# Antibody recognition of a Bacillus LuxR-type helix-turn-helix protein

An arginine flanked by two glutamates marked the binding site on this target, an HTH LuxR-type domain-containing protein from Bacillus. Variants of an antibody Fv were ranked against it, each made from the running best. All structures and binding effects described here were predicted by computation, and none was measured in a laboratory.

Target sequence: MKRMLTERELEVAIYVAKGLTDAEISRKIYVSPRRISTIINHIKEKWHIHSRVELGILVYHYGFIDAPLFSNKESHLFEKVAQ

Starting Fv: VH: EVQLVESGGGLVQPGGSLRLSCAASGFTSNYYYDNWVRQAPGKGLEWVGEIIIDGNEITTHYAESVKGRFTISRDDSKNSLYLQMNSLKTEDTAVYYCARFGLTYSSATVSLIRFSPWGQGTTVTVSS VL: DIVMTQTPLSLSVTPGQPASISCKSSQSLRKNPDSSLLNWVLQKPGQSPQRLIYENEFRDSGVPDRFSGSGSGTDFTLKISRVEAEDVGVYYCMQSLKGRTFGQGTKLEIK

A model of the two together, with the target as the first chain:
């Protein structure tokens, strides 16, 4: 419960794990880069971690990304129609 | 394709029991909230309860109106969510939906795709 | 329990005109400085519910941009900038801070 991210926080965590910069995430979810940085700090606090590497490891652990041999490929594990 | 399908609804007498199932497909995450929501005939939506999956940790919460009578569980081998309903009352008559409140990531795009799937519902009628 | 109160309970709108639905919670839904755990759900006639908006202002994928959420803390608004025939149904606000609680619903009809 206390470790559970909000849906927005989880969305940001997944983008971080996919290798996006704060600026890239900012453009994808229409939120300022400063707000993205704040969200990332909240994720780190909730998950009791200190780095983006640890964040990426947990996102993988929770099954939101695959670990393919080729980093450019998207995971088959997630699917939804874009707007 | 992400999909939730409910089953197990039917007619039951007051005081009886019924077990609803929710089959999930297209999900691989172990970090989500699954919920039961019901809708009495001609009424609005009412939350029944949730099961929270955080890796290996599982937590359940229930609406006060069903606490002690309803139990939410899951079966990992069948990728299914269950609602065990005991001591049923006429006011439990409703369409029961399962819904996953959480994040889905499209494998076909770079973009994260947000949606909250709901099943089609299964009808429970509690009457003499 | 957090009580969710919607107004109006019924709304009749000429196609192409805007619509606005209000939702008030008995407690603040603020989780973080910039995050309120308020959702908007639509149930079209004969269909299962579908979420439109999560965390007050963010649209689910596939939701038209004529839908927007705003507000803070305890007072929230769903706006439809230009109502279309496909928007008919019952709109619910739902808090997700402590369990889930739905508002009473607002039935949207076309004149």
């Amino acid at each position: 419960m206390k470790r559970m991210l909000t849906e927005r926080e989880l969305e940001v965590a997944i983008y971080v794990a996919k290798g996006l910069t704060d600026a890239e995430i900012s453009r994808k979810i229409y939120v300022s880069p400063r707000r993205i940085s704040t969200i990332i700090n909240h994720i780190k606090e909730k998950w009791h971690i200190h780095s983006r590497v640890e964040l990426g490891i947990l996102v993988y652990h929770y099954g939101f990304i695959d670990a393919p041999l080729f980093s450019n490929k998207e995971s088959h594990l997630f699917e939804k129609v874009a707007q | 394709e992400v999909q939730l399908v409910e089953s197990g609804g039917g007619l039951v007498q007051p005081g009886g029991s019924l077990r609803l199932s929710c089959a999930a497909s297209g999900f691989t995450s172990n970090y989500y909230y699954d919920n039961w929501v019901r809708q009495a005939p001609g009424k609005g939506l009412e939350w029944v309860g949730e099961i929270i999956i955080d890796g290996n940790e599982i937590t359940t919460h229930y609406a006060e109106s069903v606490k002690g009578r309803f139990t939410i569980s899951r079966d990992d081998s069948k990728n299914s969510l269950y609602l065990q309903m005991n001591s049923l009352k006429t006011e439990d008559t409703a369409v029961y939906y399962c819904a996953r409140f959480g994040l889905t990531y499209s494998s076909a795009t770079v973009s994260l795709i947000r949606f909250s799937p709901w099943g089609q519902g299964t009808t429970v009628t509690v009457s003499s | 329990d957090i009580v969710m109160t919607q107004t109006p309970l019924s709304l009749s709108v000429t196609p192409g005109q805007p619509a606005s639905i209000s939702c008030k919670s008995s407690q603040s839904l603020r989780k973080n400085p910039d995050s309120s755990l308020l959702n908007w759900v639509l149930q079209k006639p004969g269909q299962s519910p579908q979420r439109l908006i999560y965390e007050n202002e963010f649209r689910d994928s596939g939701v038209p941009d004529r839908f927007s959420g705003s507000g803070s803390g305890t007072d929230f608004t769903l706006k439809i900038s230009r109502v279309e025939a496909e928007d008919v149904g019952v709109y619910y606000c739902m808090q997700s801070l402590k369990g889930r609680t739905f508002g009473q619903g607002t039935k949207l009809e076309i004149k």

Numbering is sequential along each chain. Antibody residues are marked heavy or light, and all others belong to the target.

## 1. Light N32Q/E55K

In CDR-L1, light N32 hydrogen-bonded to E9 and touched H42. In CDR-L2, light E55 bonded to the backbone of E7 and R8. Predicted binding with N32Q/E55K worsened, and the starting design was kept. The variant could not be placed reliably. A carboxylate suits the exposed amides at the start of a helix, so lysine may have been a poor match there.

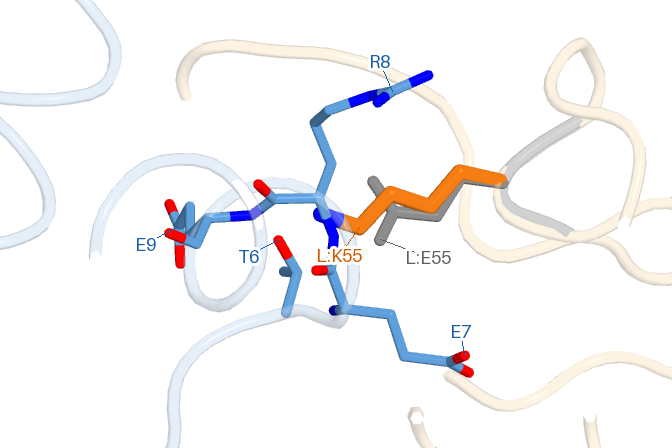
Light E55K laid onto the earlier pose near T6, E7, R8 and E9, with the old side chain gray, the new one orange and target residues blue. Dashes in these pictures mark polar contacts in a single prediction; a bond that most other predictions lack is treated as absent in the text.

## 2. Heavy Y33A/V110G

Heavy Y33 in CDR-H1 rested on M4, while heavy V110 in CDR-H3 grazed Y15 and K28. The model suggested that Y33A/V110G left affinity far higher, and this became the running best. Alanine made no lasting contact, but the pose shifted and the backbones of heavy G110 and T109 hydrogen-bonded to K28. Glycine probably let the loop approach that lysine, although neither replacement was tested alone.

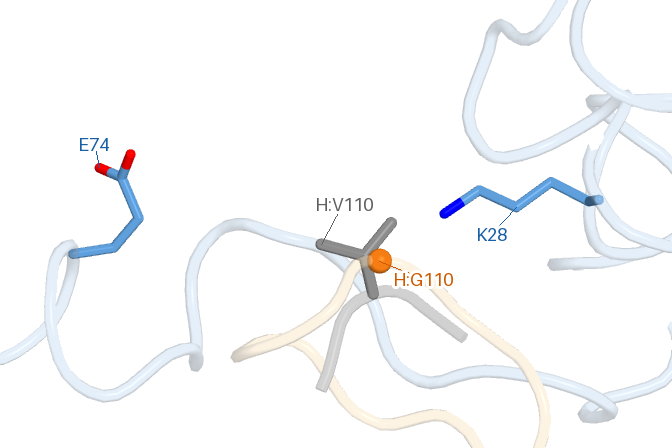
Heavy V110G with target K28 and E74.

## 3. Light L37Y

Light L37 in CDR-L1 lay against T6. L37Y likely made the Fv a looser binder and was dropped. Tyrosine still touched T6, and light K31 no longer sat near the like-charged K46, so the contacts did not explain the decline.

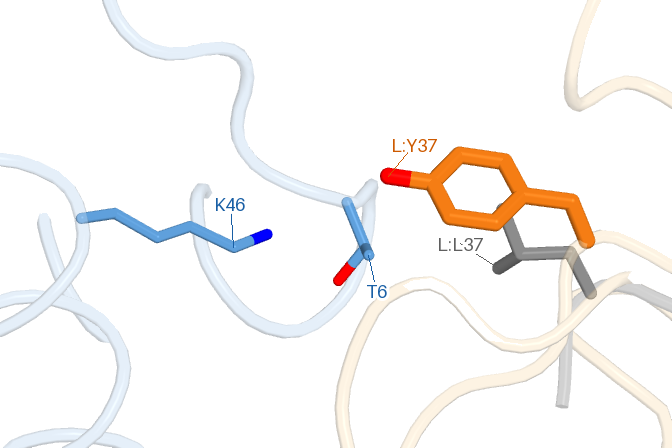
Light L37Y with target T6 and K46.

## 4. Heavy G55L, light D34N

Heavy G55 in CDR-H2 skimmed Y62, G63 and F64, and light D34 in CDR-L1 formed a salt bridge with R35. Computed binding with G55L/D34N worsened sharply, and both were discarded. Leucine settled against Y62 and F64, while asparagine kept a backbone hydrogen bond to R35 without the salt bridge. Light-chain packing on H42 and T6 also disappeared. Either lost charge or added bulk could have been responsible.

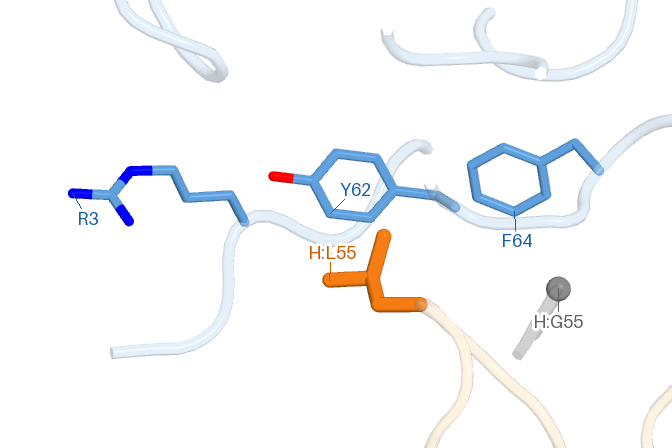
Heavy G55L near R3, Y62 and F64, with the old binder laid onto the new pose.

## 5. Heavy E57R

Heavy E57 in CDR-H2 had no stable partner. Modelled affinity with E57R was higher than before, and the replacement was carried forward. Arginine lay against R3 despite their like charges, and heavy N56 and the backbone of heavy D54 gained hydrogen bonds to R3. These gains apparently outweighed the repulsion.

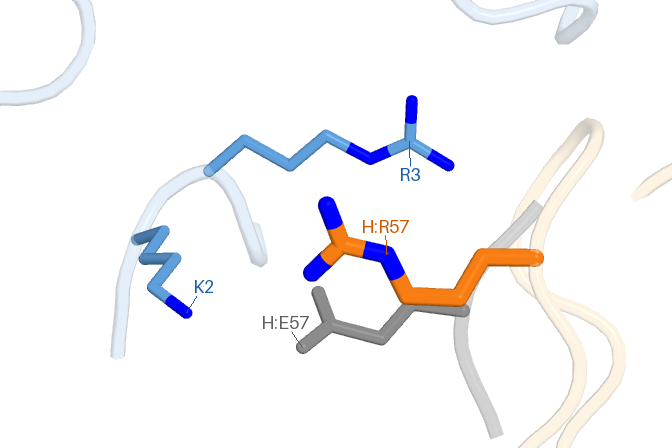
Heavy E57R with target K2 and R3.

## 6. Heavy G110V/L112I

In CDR-H3, heavy G110 bonded to K28, while heavy L112 nestled among E11, I14 and Y15, its backbone bonded to Y15. G110V/L112I likely made a much looser binder and was not kept. In a shifted pose, valine touched L20 and K28 and isoleucine kept leucine's packing partners, but both backbone bonds were lost. Side chains branched close to the backbone may have constrained the loop.

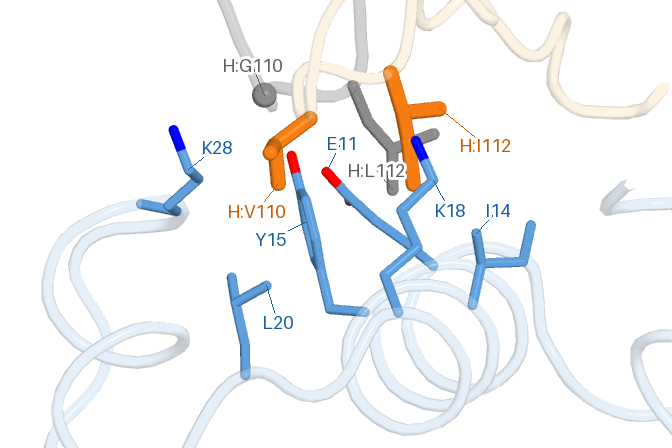
Heavy G110V/L112I with target E11, I14, Y15, K18, L20 and K28.

## 7. Heavy L112K, light K31L

Heavy L112 covered E11, I14 and Y15, and light K31 in CDR-L1 touched T6. Predicted binding with L112K/K31L fell steeply, leaving the running best unchanged. No dependable pose emerged. A charge against the nonpolar I14 and the ring of Y15 was a plausible cost, though the light-chain replacement may have contributed.

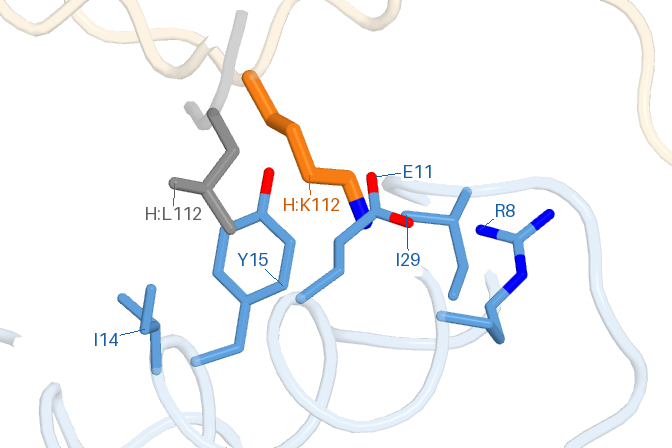
Heavy L112K laid onto the earlier pose near R8, E11, I14, Y15 and I29.

## 8. Heavy F27Y/Y105H

Heavy F27 in CDR-H1 made no persistent contact, whereas heavy Y105 in CDR-H3 leaned on K18. The model put affinity with F27Y/Y105H far lower, and the pair was set aside. The new tyrosine found no partner, and histidine only brushed F64. The pose shifted, with heavy N30 leaving G63 and F64 for Y62. The larger ring against K18 may have helped hold the earlier arrangement.

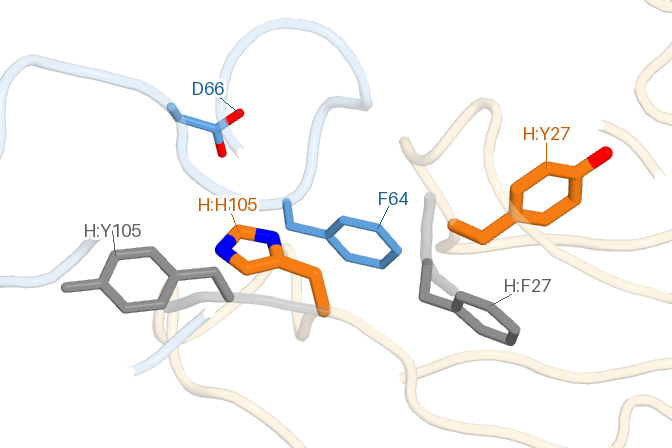
Heavy F27Y/Y105H with F64 and D66, the old binder laid onto the new pose.

## 9. Heavy D54V/Y105E

Heavy D54 in CDR-H2 touched F64 and bonded through its backbone to R3, while heavy Y105 lay on K18. D54V/Y105E likely loosened binding greatly and was dropped. Valine touched M4 instead, and heavy N56 lost its bonds to R3, H61 and Y62. Glutamate formed a salt bridge with K18, which seemingly could not make up for the missing ring, the disturbed CDR-H2 network, or both.

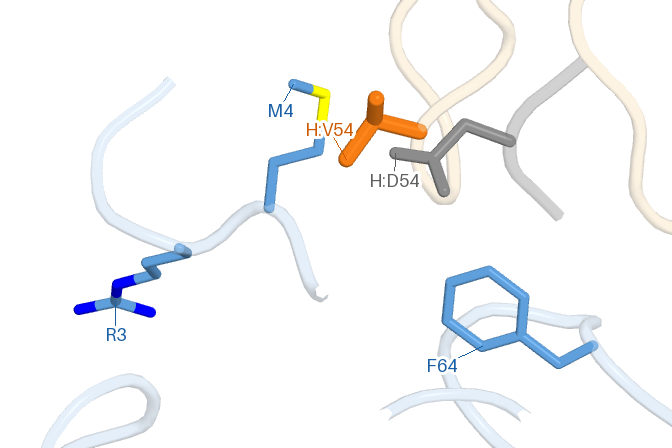
Heavy D54V with target R3, M4 and F64.

## 10. Heavy A33S, light K31N

Heavy A33 had no regular contact, and light K31 rested on T6. Computed binding with A33S/K31N improved, and both entered the running best. Serine also lacked a steady partner, while asparagine kept the T6 contact and hydrogen-bonded to E9 and K46. A neutral amide can link acidic and basic neighbours, which suggested a reason, although a contribution from serine could not be excluded.

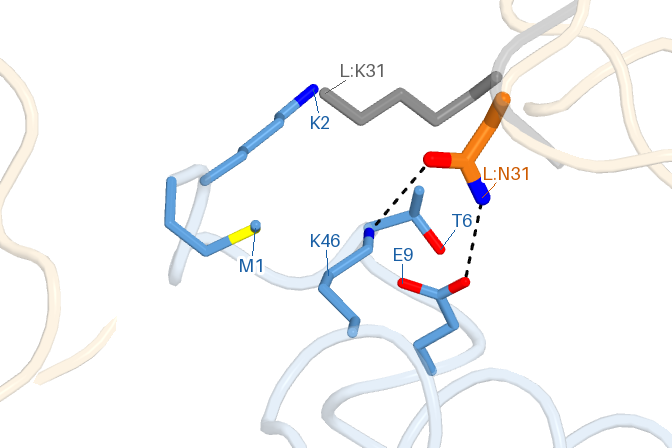
Light K31N with target M1, K2, T6, E9 and K46.

## 11. Heavy G55L/L103N

Heavy G55 lay at the edge of Y62, G63 and F64, and heavy L103 in CDR-H3 pressed against E11. The model suggested that G55L/L103N left affinity much lower, so neither was retained. Leucine met H61 and Y62, and the asparagine backbone bonded to E7. The pose moved, taking heavy Y31 off I14. Crowding in CDR-H2 or lost packing on E11 could have explained the result.

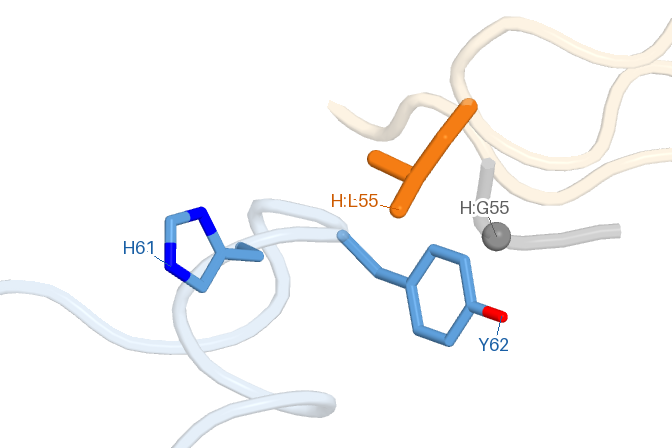
Heavy G55L near H61 and Y62, with the old binder laid onto the new pose.

## 12. Heavy G110L

Heavy G110 held K28 through its backbone. G110L likely made the Fv a far looser binder, and glycine stayed. Leucine lost that bond and merely grazed D66, while the shifted pose cost CDR-H1 contacts with I14 and G63. This single replacement, in line with the valine variants, implied that a bulky side chain kept the loop backbone from engaging K28.

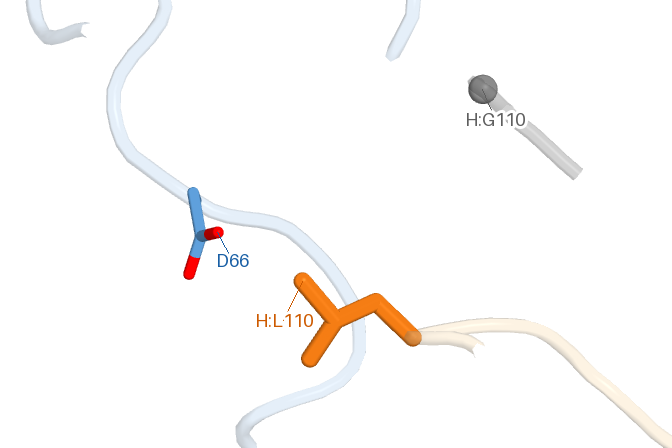
Heavy G110L near D66, with the old binder laid onto the new pose.

## 13. Heavy G55H, light E55R

Heavy G55 lightly touched the Y62 to F64 stretch, and light E55 bonded to T6 and the backbone of E7 and R8. Predicted binding with G55H/E55R worsened greatly, and the running best stood. The model found no convincing pose. Arginine was presumably unable to cap the helix as a carboxylate could, and histidine may have crowded CDR-H2.

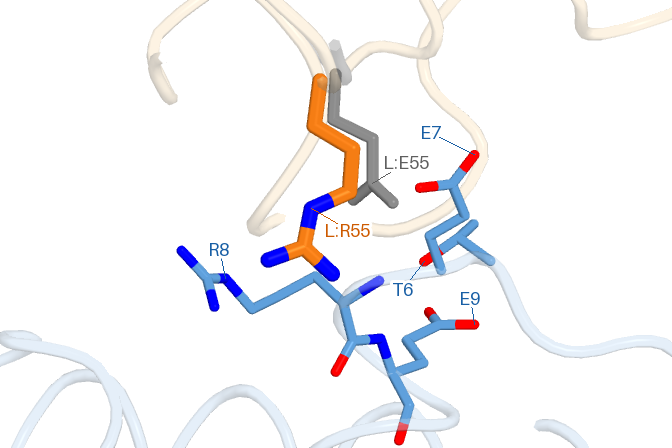
Light E55R laid onto the earlier pose near T6, E7, R8 and E9.

## 14. Heavy F101Y, light E57R

Heavy F101 in CDR-H3 just reached E7, and light E57 in CDR-L2 formed a salt bridge with R35. Modelled affinity with F101Y/E57R was far lower, and both were discarded. Tyrosine rested on E7, arginine had no stable partner, and heavy Y31 lost I14 and F64. Reversing the charge opposite R35 was a probable cause, though it was not tested alone.

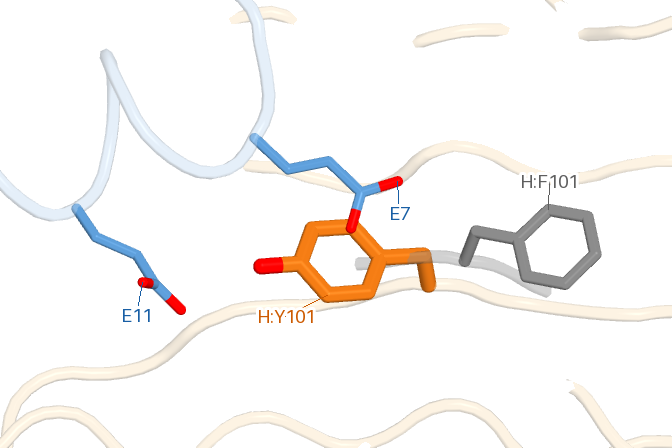
Heavy F101Y with target E7 and E11.

## 15. Light E55D

Light E55 lay along R8 while bonding to T6 and the backbone of E7 and R8. E55D likely made a looser binder, so glutamate remained. Aspartate kept the backbone bonds but lost the T6 bond and the R8 packing, and light N31 let go of E9. With the charge unchanged, the shorter reach seemed to be the cost.

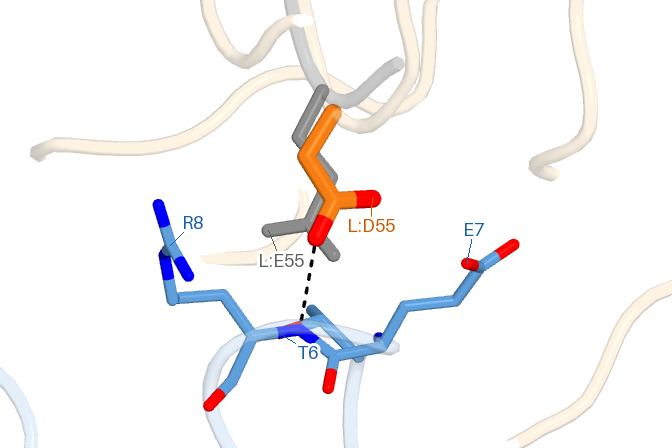
Light E55D with target T6, E7 and R8.

## What the predictions favored

The best design came from step 10 and was predicted to bind far better than the start. It carried heavy Y33S/E57R/V110G and light K31N.

Final Fv: VH: EVQLVESGGGLVQPGGSLRLSCAASGFTSNYYSDNWVRQAPGKGLEWVGEIIIDGNRITTHYAESVKGRFTISRDDSKNSLYLQMNSLKTEDTAVYYCARFGLTYSSATGSLIRFSPWGQGTTVTVSS VL: DIVMTQTPLSLSVTPGQPASISCKSSQSLRNNPDSSLLNWVLQKPGQSPQRLIYENEFRDSGVPDRFSGSGSGTDFTLKISRVEAEDVGVYYCMQSLKGRTFGQGTKLEIK

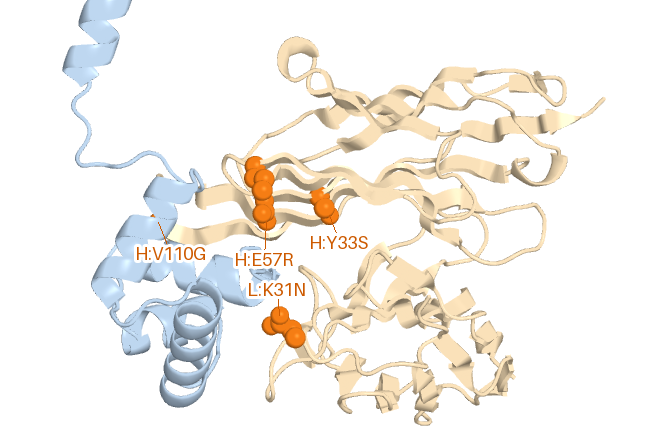
The whole final complex, with the target pale blue, the binder pale orange and side chains that differ from the start as orange spheres.

On the light chain, the predictions favored polar side chains matched to their partners in charge and length. Light E55 met the start of the helix at T6 to R8, light N31 linked E9 and K46, and the acidic light D34 and E57 engaged R35. Beside T6, light L37 was preferred to tyrosine.

On the heavy chain, they favored glycine at 110, whose backbone bonded to K28, and arginine at 57, beside the network that heavy D54 and N56 formed around R3. Leucines at heavy 103 and 112 and tyrosines at heavy 31 and 105 covered the helix face from L10 to K18, while heavy 33 and 55 were small.

Single replacements argued against bulk at heavy 110, a ring at light 37 and a shorter acid at light 55. With less certainty, paired replacements argued against positive charge at light 55, light 57 or heavy 112, bulk at heavy 55, and smaller or polar substitutes for heavy L103 and Y105.